Client: The target is phosphoribosyl-AMP cyclohydrolase: MSPIPDLTYNADGLIPCIVQDVDTREVLMMAWMNAESLRLTLERGETVFWSRSRQELWHKGATSGNTQTLVNLRYDCDADTVLALVHPAGPACHTGERTCFYRSFDQGVSPAEIG

The starting antibody Fv is: VH: QVQLQESGPGLVKPSETLSLTCTVSGFSVSDYQLHWVRQAPGKGLEWLGVIRGSGYTYYNTPFTSRLTISVDTSKNQFSLKLSSVTAADTAVYYCARAELLVLDHWGQGTLVTVSS VL: EIVLTQSPDFQSVTPKEKVTITCRASQSVTYGLHWYQQKPDQSPKLLIKHTSELASGIPSRFSGSGSGTDFTLTINSLEAEDAATYYCQQVSILTATFGQGTKLEIK

Structure prediction before any mutation:
Amino acid sequence: MSPIPDLTYNADGLIPCIVQDVDTREVLMMAWMNAESLRLTLERGETVFWSRSRQELWHKGATSGNTQTLVNLRYDCDADTVLALVHPAGPACHTGERTCFYRSFDQGVSPAEIG
Amino acid sequence: QVQLQESGPGLVKPSETLSLTCTVSGFSVSDYQLHWVRQAPGKGLEWLGVIRGSGYTYYNTPFTSRLTISVDTSKNQFSLKLSSVTAADTAVYYCARAELLVLDHWGQGTLVTVSS
Amino acid sequence: EIVLTQSPDFQSVTPKEKVTITCRASQSVTYGLHWYQQKPDQSPKLLIKHTSELASGIPSRFSGSGSGTDFTLTINSLEAEDAATYYCQQVSILTATFGQGTKLEIK
Repeated sequence: MSPIPDLTYNADGLIPCIVQDVDTREVLMMAWMNAESLRLTLERGETVFWSRSRQELWHKGATSGNTQTLVNLRYDCDADTVLALVHPAGPACHTGERTCFYRSFDQGVSPAEIG
Repeated sequence: QVQLQESGPGLVKPSETLSLTCTVSGFSVSDYQLHWVRQAPGKGLEWLGVIRGSGYTYYNTPFTSRLTISVDTSKNQFSLKLSSVTAADTAVYYCARAELLVLDHWGQGTLVTVSS
Repeated sequence: EIVLTQSPDFQSVTPKEKVTITCRASQSVTYGLHWYQQKPDQSPKLLIKHTSELASGIPSRFSGSGSGTDFTLTINSLEAEDAATYYCQQVSILTATFGQGTKLEIK
């Protein structure tokens, strides 16, 4: 029996992965995984994604050092979304921001206040 | 062909540091989680800790103050250092590779004796 | 963190008998439970991975089952070469734990 549950991938063979800081509980980013990148995430103990634009595996932080050390993996009730609880080594966003979700629809309300 | 081989001194004096190296072939140390396990004579298996290719480690609680596991990706090796050893640290030491969280390949083990 | 307790510690068995070894975890096991066989002066050998999956090259007389906190290794028709010590193991993403071992001897 595989340690990977039966997950529901979309028509392109992809499943979204939400990445959350295990200590702060802040949502850091979302990216796509295929079956191979999910397997590699478990094998390496660090997040590995599938880059849709480059059509290749993407080991988060392999060049920059901003890796995301895996602490736990969970999936939602429909089994079509994965949650990765991580210790981030640095910024999750290529802009240098800690989270990719630093912009708000409402300019008067910060992400921290929305909670 | 996946292989792991432990190497290091077979005799270590009390209070000194036990140092072992695991040399691997058939895979890259950066691709798998790598473990150290030991077995005192006549006793059971005791998990020591794990390292990932990034250098991230996690140690069994009794060893957190004395144990260091490290990886050298350029040599395709990972290592163990256990400081302040006593006779209770006499054991066969194994390195092992995990595949999907199971220790699927083991070294043949090396006996380390702690004695004056 | 998770303690694995095997039963029995030791068993003397006759060839052709069915042998059952149990492993009880102090907490639910998420990523399955694994079984290893170790003969004298040898490295442990993987028998069962993820609770019930036979490792490559392992005879079909070995089987594993269980869920949650209670797991079993079964040898359906014991062979002389099965005299060994058997260990259960759980692995989480961060840690691993072994049971204390069960020694089987042939009468």

Consultant: All structures and binding effects discussed here are inferred by computation, not observed.

Client: With H: and L: marking the sequentially numbered heavy and light chains, and target residues unprefixed, what does the first trial, L:T30E, do?

Consultant: It is predicted to be neutral, so the start remains our reference, the best design so far. This CDR-L1 threonine has no stable target contact, and glutamate only grazes N72.

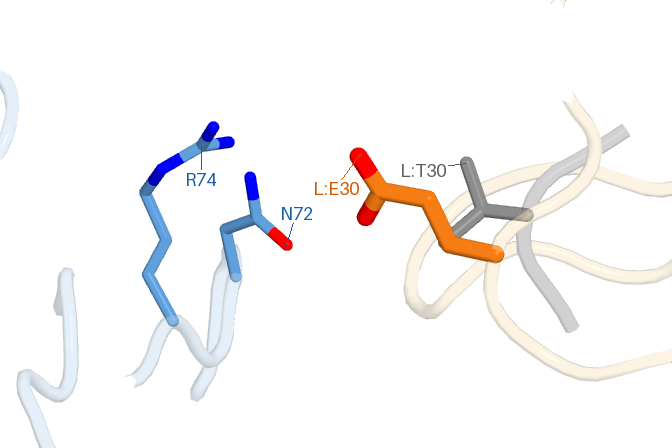
L:T30E near N72 and R74, with the old side chain gray, the new one orange and target residues blue. In every panel, a dashed line is a polar contact in that particular model; the description keeps to bonds found in a majority of the models.

Client: What about H:R52N in CDR-H2?

Consultant: This mutation is predicted to be beneficial and gives a new reference. Arginine hydrogen-bonds to the G45 and L70 backbones; asparagine bonds to E46 and T69 instead. A short polar side chain seems to suit this patch, even though H:Q33 loses its bond to the L42 backbone.

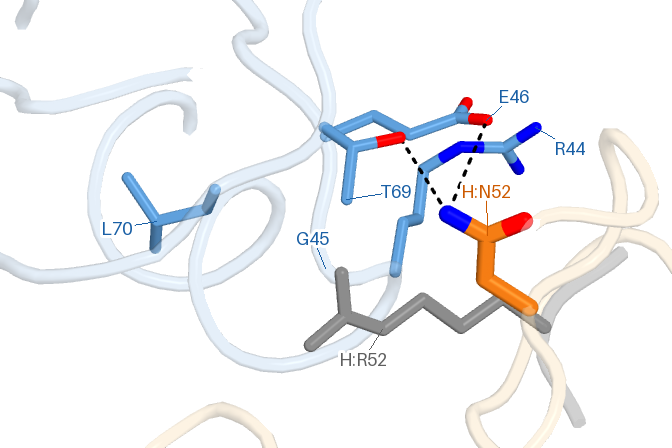
H:R52N with G45, E46, T69 and L70.

Client: And H:Y32N in CDR-H1?

Consultant: It is predicted to be tolerated, leaving the reference unchanged. Tyrosine rests against E43, and asparagine keeps that contact while adding a hydrogen bond. The bond may merely compensate for the lost ring.

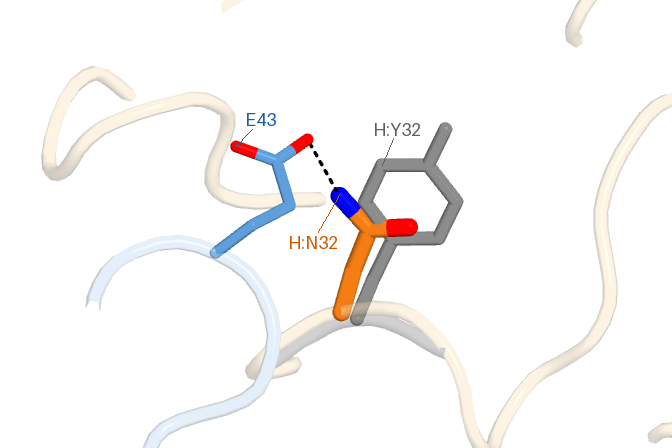
H:Y32N beside E43.

Client: How do H:T57S, H:E99T and L:T30E fare together?

Consultant: The combination is predicted to be advantageous, and all three carry forward. In CDR-H3, H:E99T removes a negative charge near E43, while L:E30 now forms a salt bridge with R74. Neither residue at H:57 makes steady contact. Better charge matching is plausible, but L:T30E alone is neutral in the starting design, and no single mutation can take the credit.

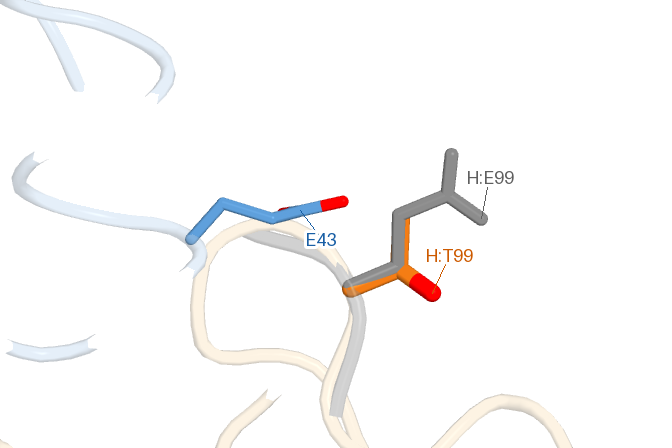
H:E99T beside E43.

Client: What happens with H:Y32H, H:L100S and L:L94I?

Consultant: They are predicted to be strongly deleterious and are dropped. At H:100, serine trades leucine's contact with R39 for one with P3 and a backbone bond to E43. H:H32 also bonds to E43, and L:I94 still meets V71. However, H:N52 loses its T69 bond and H:S54 its backbone bond to E46, so a loosened CDR-H2 may contribute.

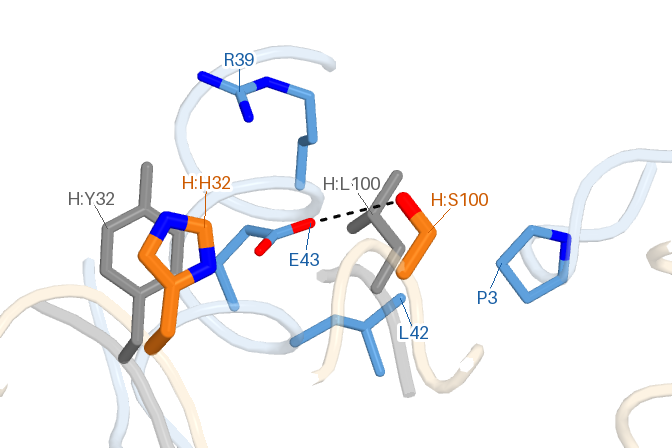
H:L100S and H:Y32H with P3, R39, L42 and E43.

Client: And H:D31H, H:S54Q and H:A98H?

Consultant: This set is predicted to be severely damaging, so the reference stands. The H:D31 salt bridge to R44 becomes a simple contact. H:Q54 still bonds to E46 but lacks serine's backbone bond, and H:H98 leans on E43, which alanine scarcely reaches. Losing the charge pair is a likely cost, though it is not isolated.

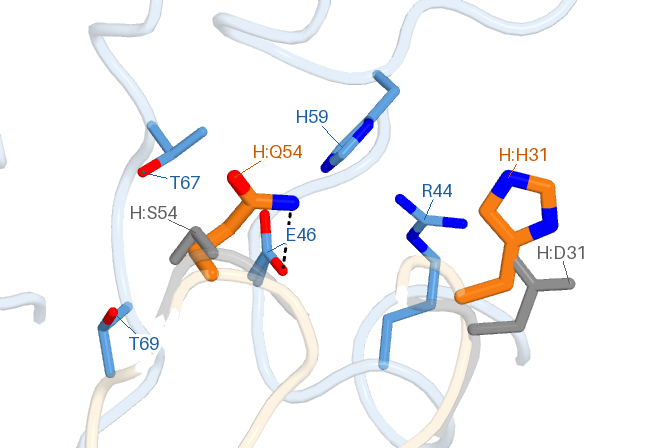
H:S54Q and H:D31H with R44, E46 and T67.

Client: What does H:N52H do alone?

Consultant: It is predicted to be highly deleterious and is discarded. Asparagine lies against E46 and bonds to T69, whereas with histidine the complex has no reliable modelled arrangement. The rigid ring may fit poorly here.

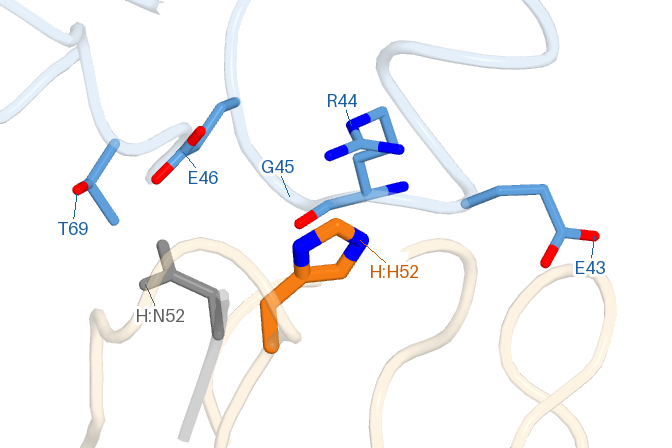
H:N52H near G45, E46 and T69.

Client: How about H:S30R, H:N52D, H:L100W and L:Y31I?

Consultant: Together they are predicted to be damaging, and none is kept. The antibody sits differently: the H:30 backbone bond moves from R44 to R74, and H:D52 leaves E46 and T69 for N72 and R74. H:W100 lies against L42, L70, N72 and L73 instead of R39, while L:31 stays marginal. With so much rearranged, blame cannot be assigned.

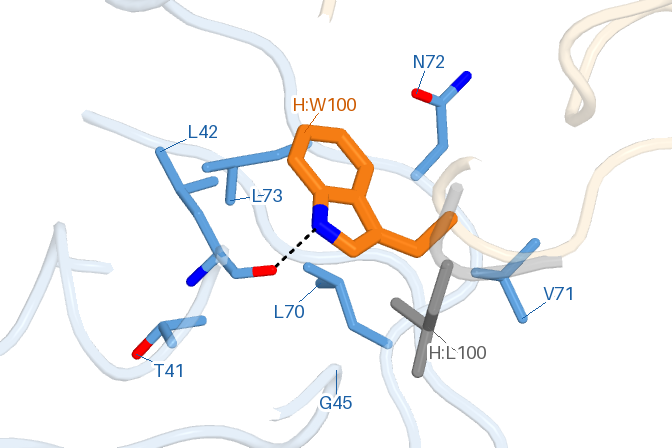
H:L100W with L42 and L70 through L73, the old binder overlaid on the new pose.

Client: What about L:Y31P?

Consultant: Proline is predicted to be deleterious, so tyrosine stays. Tyrosine skims P3, N72 and L73; proline settles against P3 alone, and H:S54 loses contact with T67. Proline's constrained backbone might distort CDR-L1.

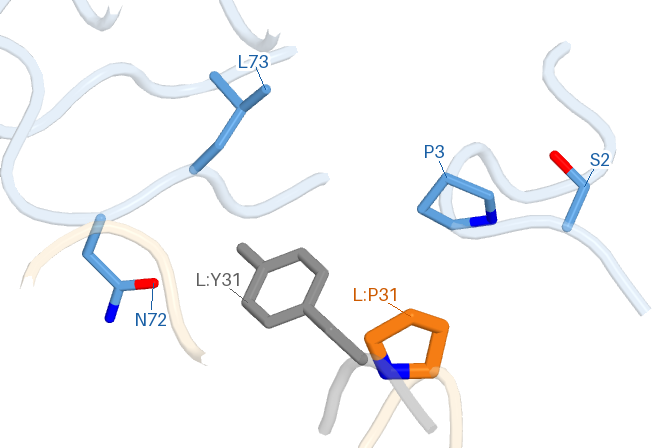
L:Y31P with P3, N72 and L73.

Client: And H:N52F?

Consultant: It is predicted to be very damaging and is rejected. Asparagine's contacts with E46 and T69 give way to a complex that cannot be placed with confidence. Since the large but flexible arginine is accommodated, rigid rings seem more troublesome here than size alone.

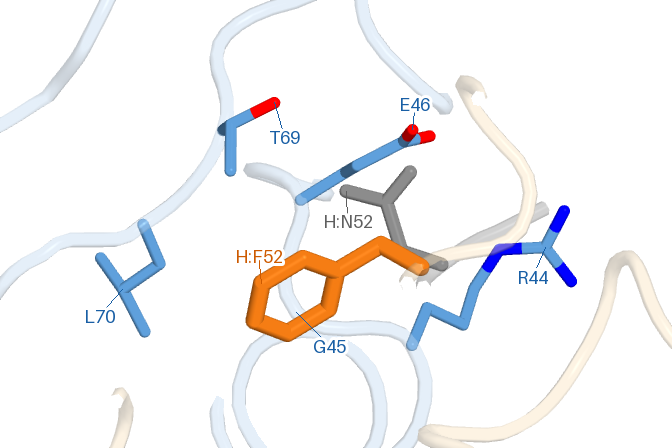
H:N52F near G45, E46 and T69.

Client: What does H:Q33L do in CDR-H1?

Consultant: Leucine is predicted to be advantageous and joins the reference. It preserves the backbone-to-backbone bond with E43 and the G45 contact, and also lies against R44, perhaps covering nonpolar atoms better than glutamine does. Elsewhere, L:E30 gains a bond to N72 and L:L94 reaches T69.

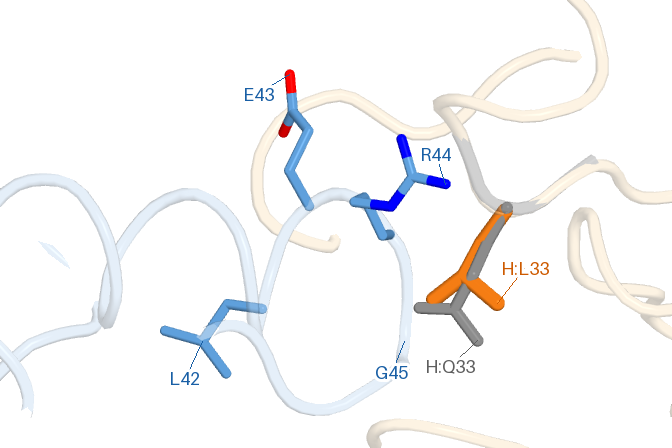
H:Q33L with E43, R44 and G45.

Client: How does the trial with H:L33R, H:Y58H, H:A98L and L:I93L turn out?

Consultant: It is predicted to be deleterious, and the reference holds. H:R33 bonds to the L42 and E43 backbones, and L:L93 adds N72 and L73 to its contacts with L70 and V71. H:58 and H:98 make little or no contact either way. Meanwhile, H:N52 swaps its T69 bond for bonds to R44 and E46, and H:S54 loses its backbone bond to E46, which may outweigh the additions.

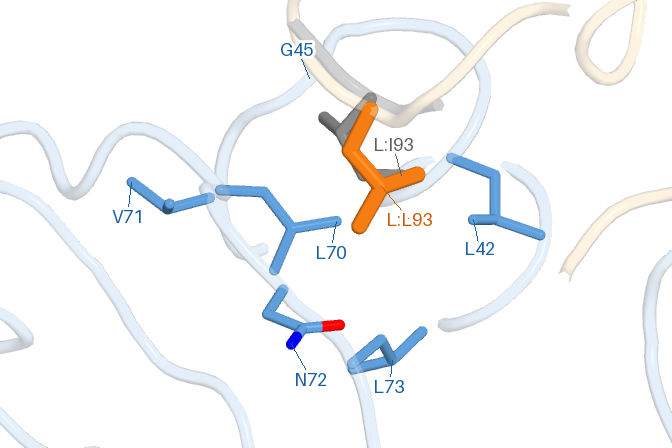
L:I93L with L70, V71, N72 and L73.

Client: And H:D104A in CDR-H3?

Consultant: The change is predicted to be neutral and is not adopted in this trial. Neither aspartate nor alanine steadily touches the target.

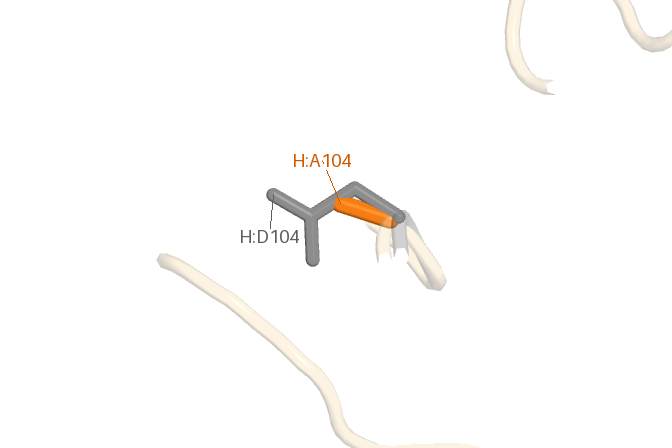
H:D104A, with no target residue close enough to draw.

Client: What of H:S30I, H:N52D, H:S54N and L:S52T?

Consultant: These are predicted to be strongly damaging and are set aside. The binding arrangement shifts, with the H:30 backbone bonding to R74 instead of R44. H:52 and H:54 lose their hold on E46, T67 and T69, and L:52 its faint contact with M1. Both designs containing H:N52D shift, suggesting repulsion from E46, although that mutation is never isolated.

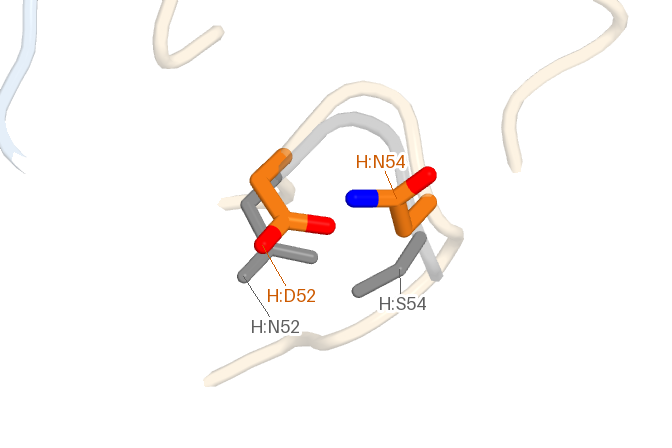
H:N52D and H:S54N, the old binder overlaid on the new pose, with no target residue close enough to draw.

Client: What about H:T99E, H:V102A, H:D104A and L:S92N?

Consultant: The group is predicted to be beneficial and becomes the reference. H:99 only brushes E43 before and after, H:102 and H:104 remain without steady contact, and L:N92 newly grazes V71, while L:E30 loses its N72 bond. These contacts do not explain the gain. Glutamate's return also cautions against crediting the earlier improvement to its removal.

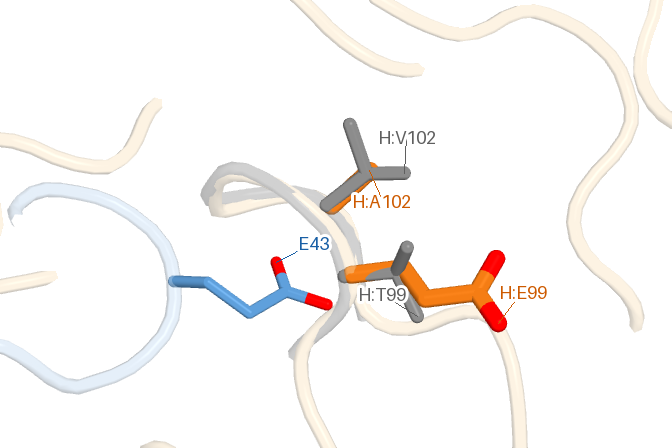
H:T99E and H:V102A with E43.

Client: How does H:L100I fare?

Consultant: Isoleucine is predicted to be tolerated, but the reference keeps leucine. Both touch P3, R39 and E43 and bond to E43 through their backbone. Isoleucine adds L42 just as L:I93 loses it, possibly an even exchange.

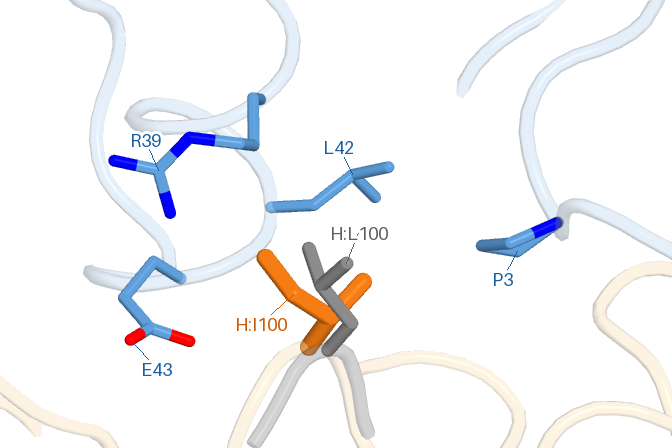
H:L100I with P3, R39, L42 and E43.

Client: And L:H50W in CDR-L2?

Consultant: It is predicted to be neutral, so histidine remains. Tryptophan extends the P3 contact to M1 and S2, and L:E53 bonds to the M1 backbone. Chain ends are often mobile, which may limit the value of covering this one.

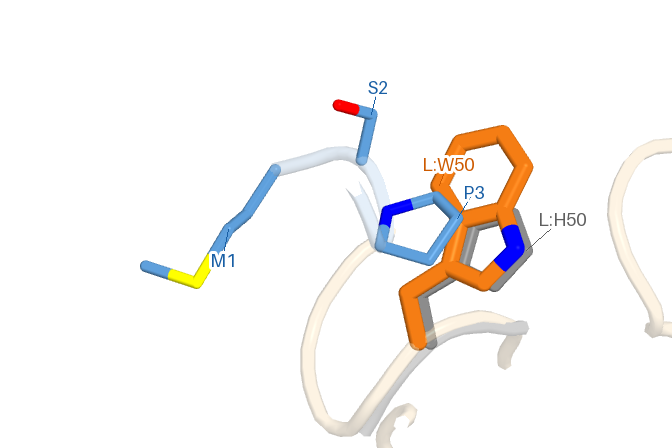
L:H50W with M1, S2 and P3.

Client: Which design is best overall?

Consultant: The one carrying H:Q33L, H:R52N, H:T57S, H:V102A, H:D104A, L:T30E and L:S92N, which together are predicted to be strongly advantageous over the start: VH: QVQLQESGPGLVKPSETLSLTCTVSGFSVSDYLLHWVRQAPGKGLEWLGVINGSGYSYYNTPFTSRLTISVDTSKNQFSLKLSSVTAADTAVYYCARAELLALAHWGQGTLVTVSS VL: EIVLTQSPDFQSVTPKEKVTITCRASQSVEYGLHWYQQKPDQSPKLLIKHTSELASGIPSRFSGSGSGTDFTLTINSLEAEDAATYYCQQVNILTATFGQGTKLEIK

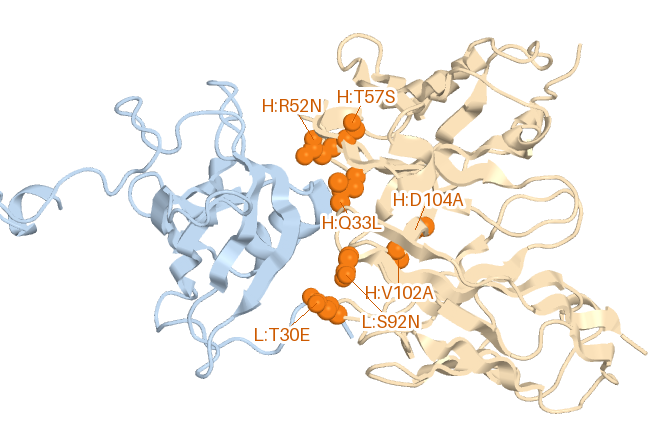
The final complex, with the target pale blue, the binder pale orange and side chains that differ from the start as orange spheres.

Client: What does this target want from a binder?

Consultant: The predictions favor small, neutral hydrogen-bonding residues facing G45, E46, T67 and T69, namely H:N52 and H:S54, and a leucine at H:33 against R44 and G45. H:N52 and H:L33 have the clearest support, from single mutations.

Around them, the best model pairs acidic H:D31 and L:E30 with R44 and R74. Aliphatic H:L100 covers P3, R39 and E43, while L:I93 and L:L94 cover L42 and the strand from T69 to N72. Tyrosines complete the interface, with H:Y32 at E43, H:Y56 at T69 and H87, and L:Y31 bonding to N72 and L73.

The predictions disfavor rings at H:52 and proline at L:31. Less certainly, because the evidence comes from combined mutations, they argue against aspartate at H:52, serine or tryptophan at H:100, and giving up the R44 salt bridge. Extra contacts alone need not help, especially when they come at the expense of the CDR-H2 hydrogen bonds.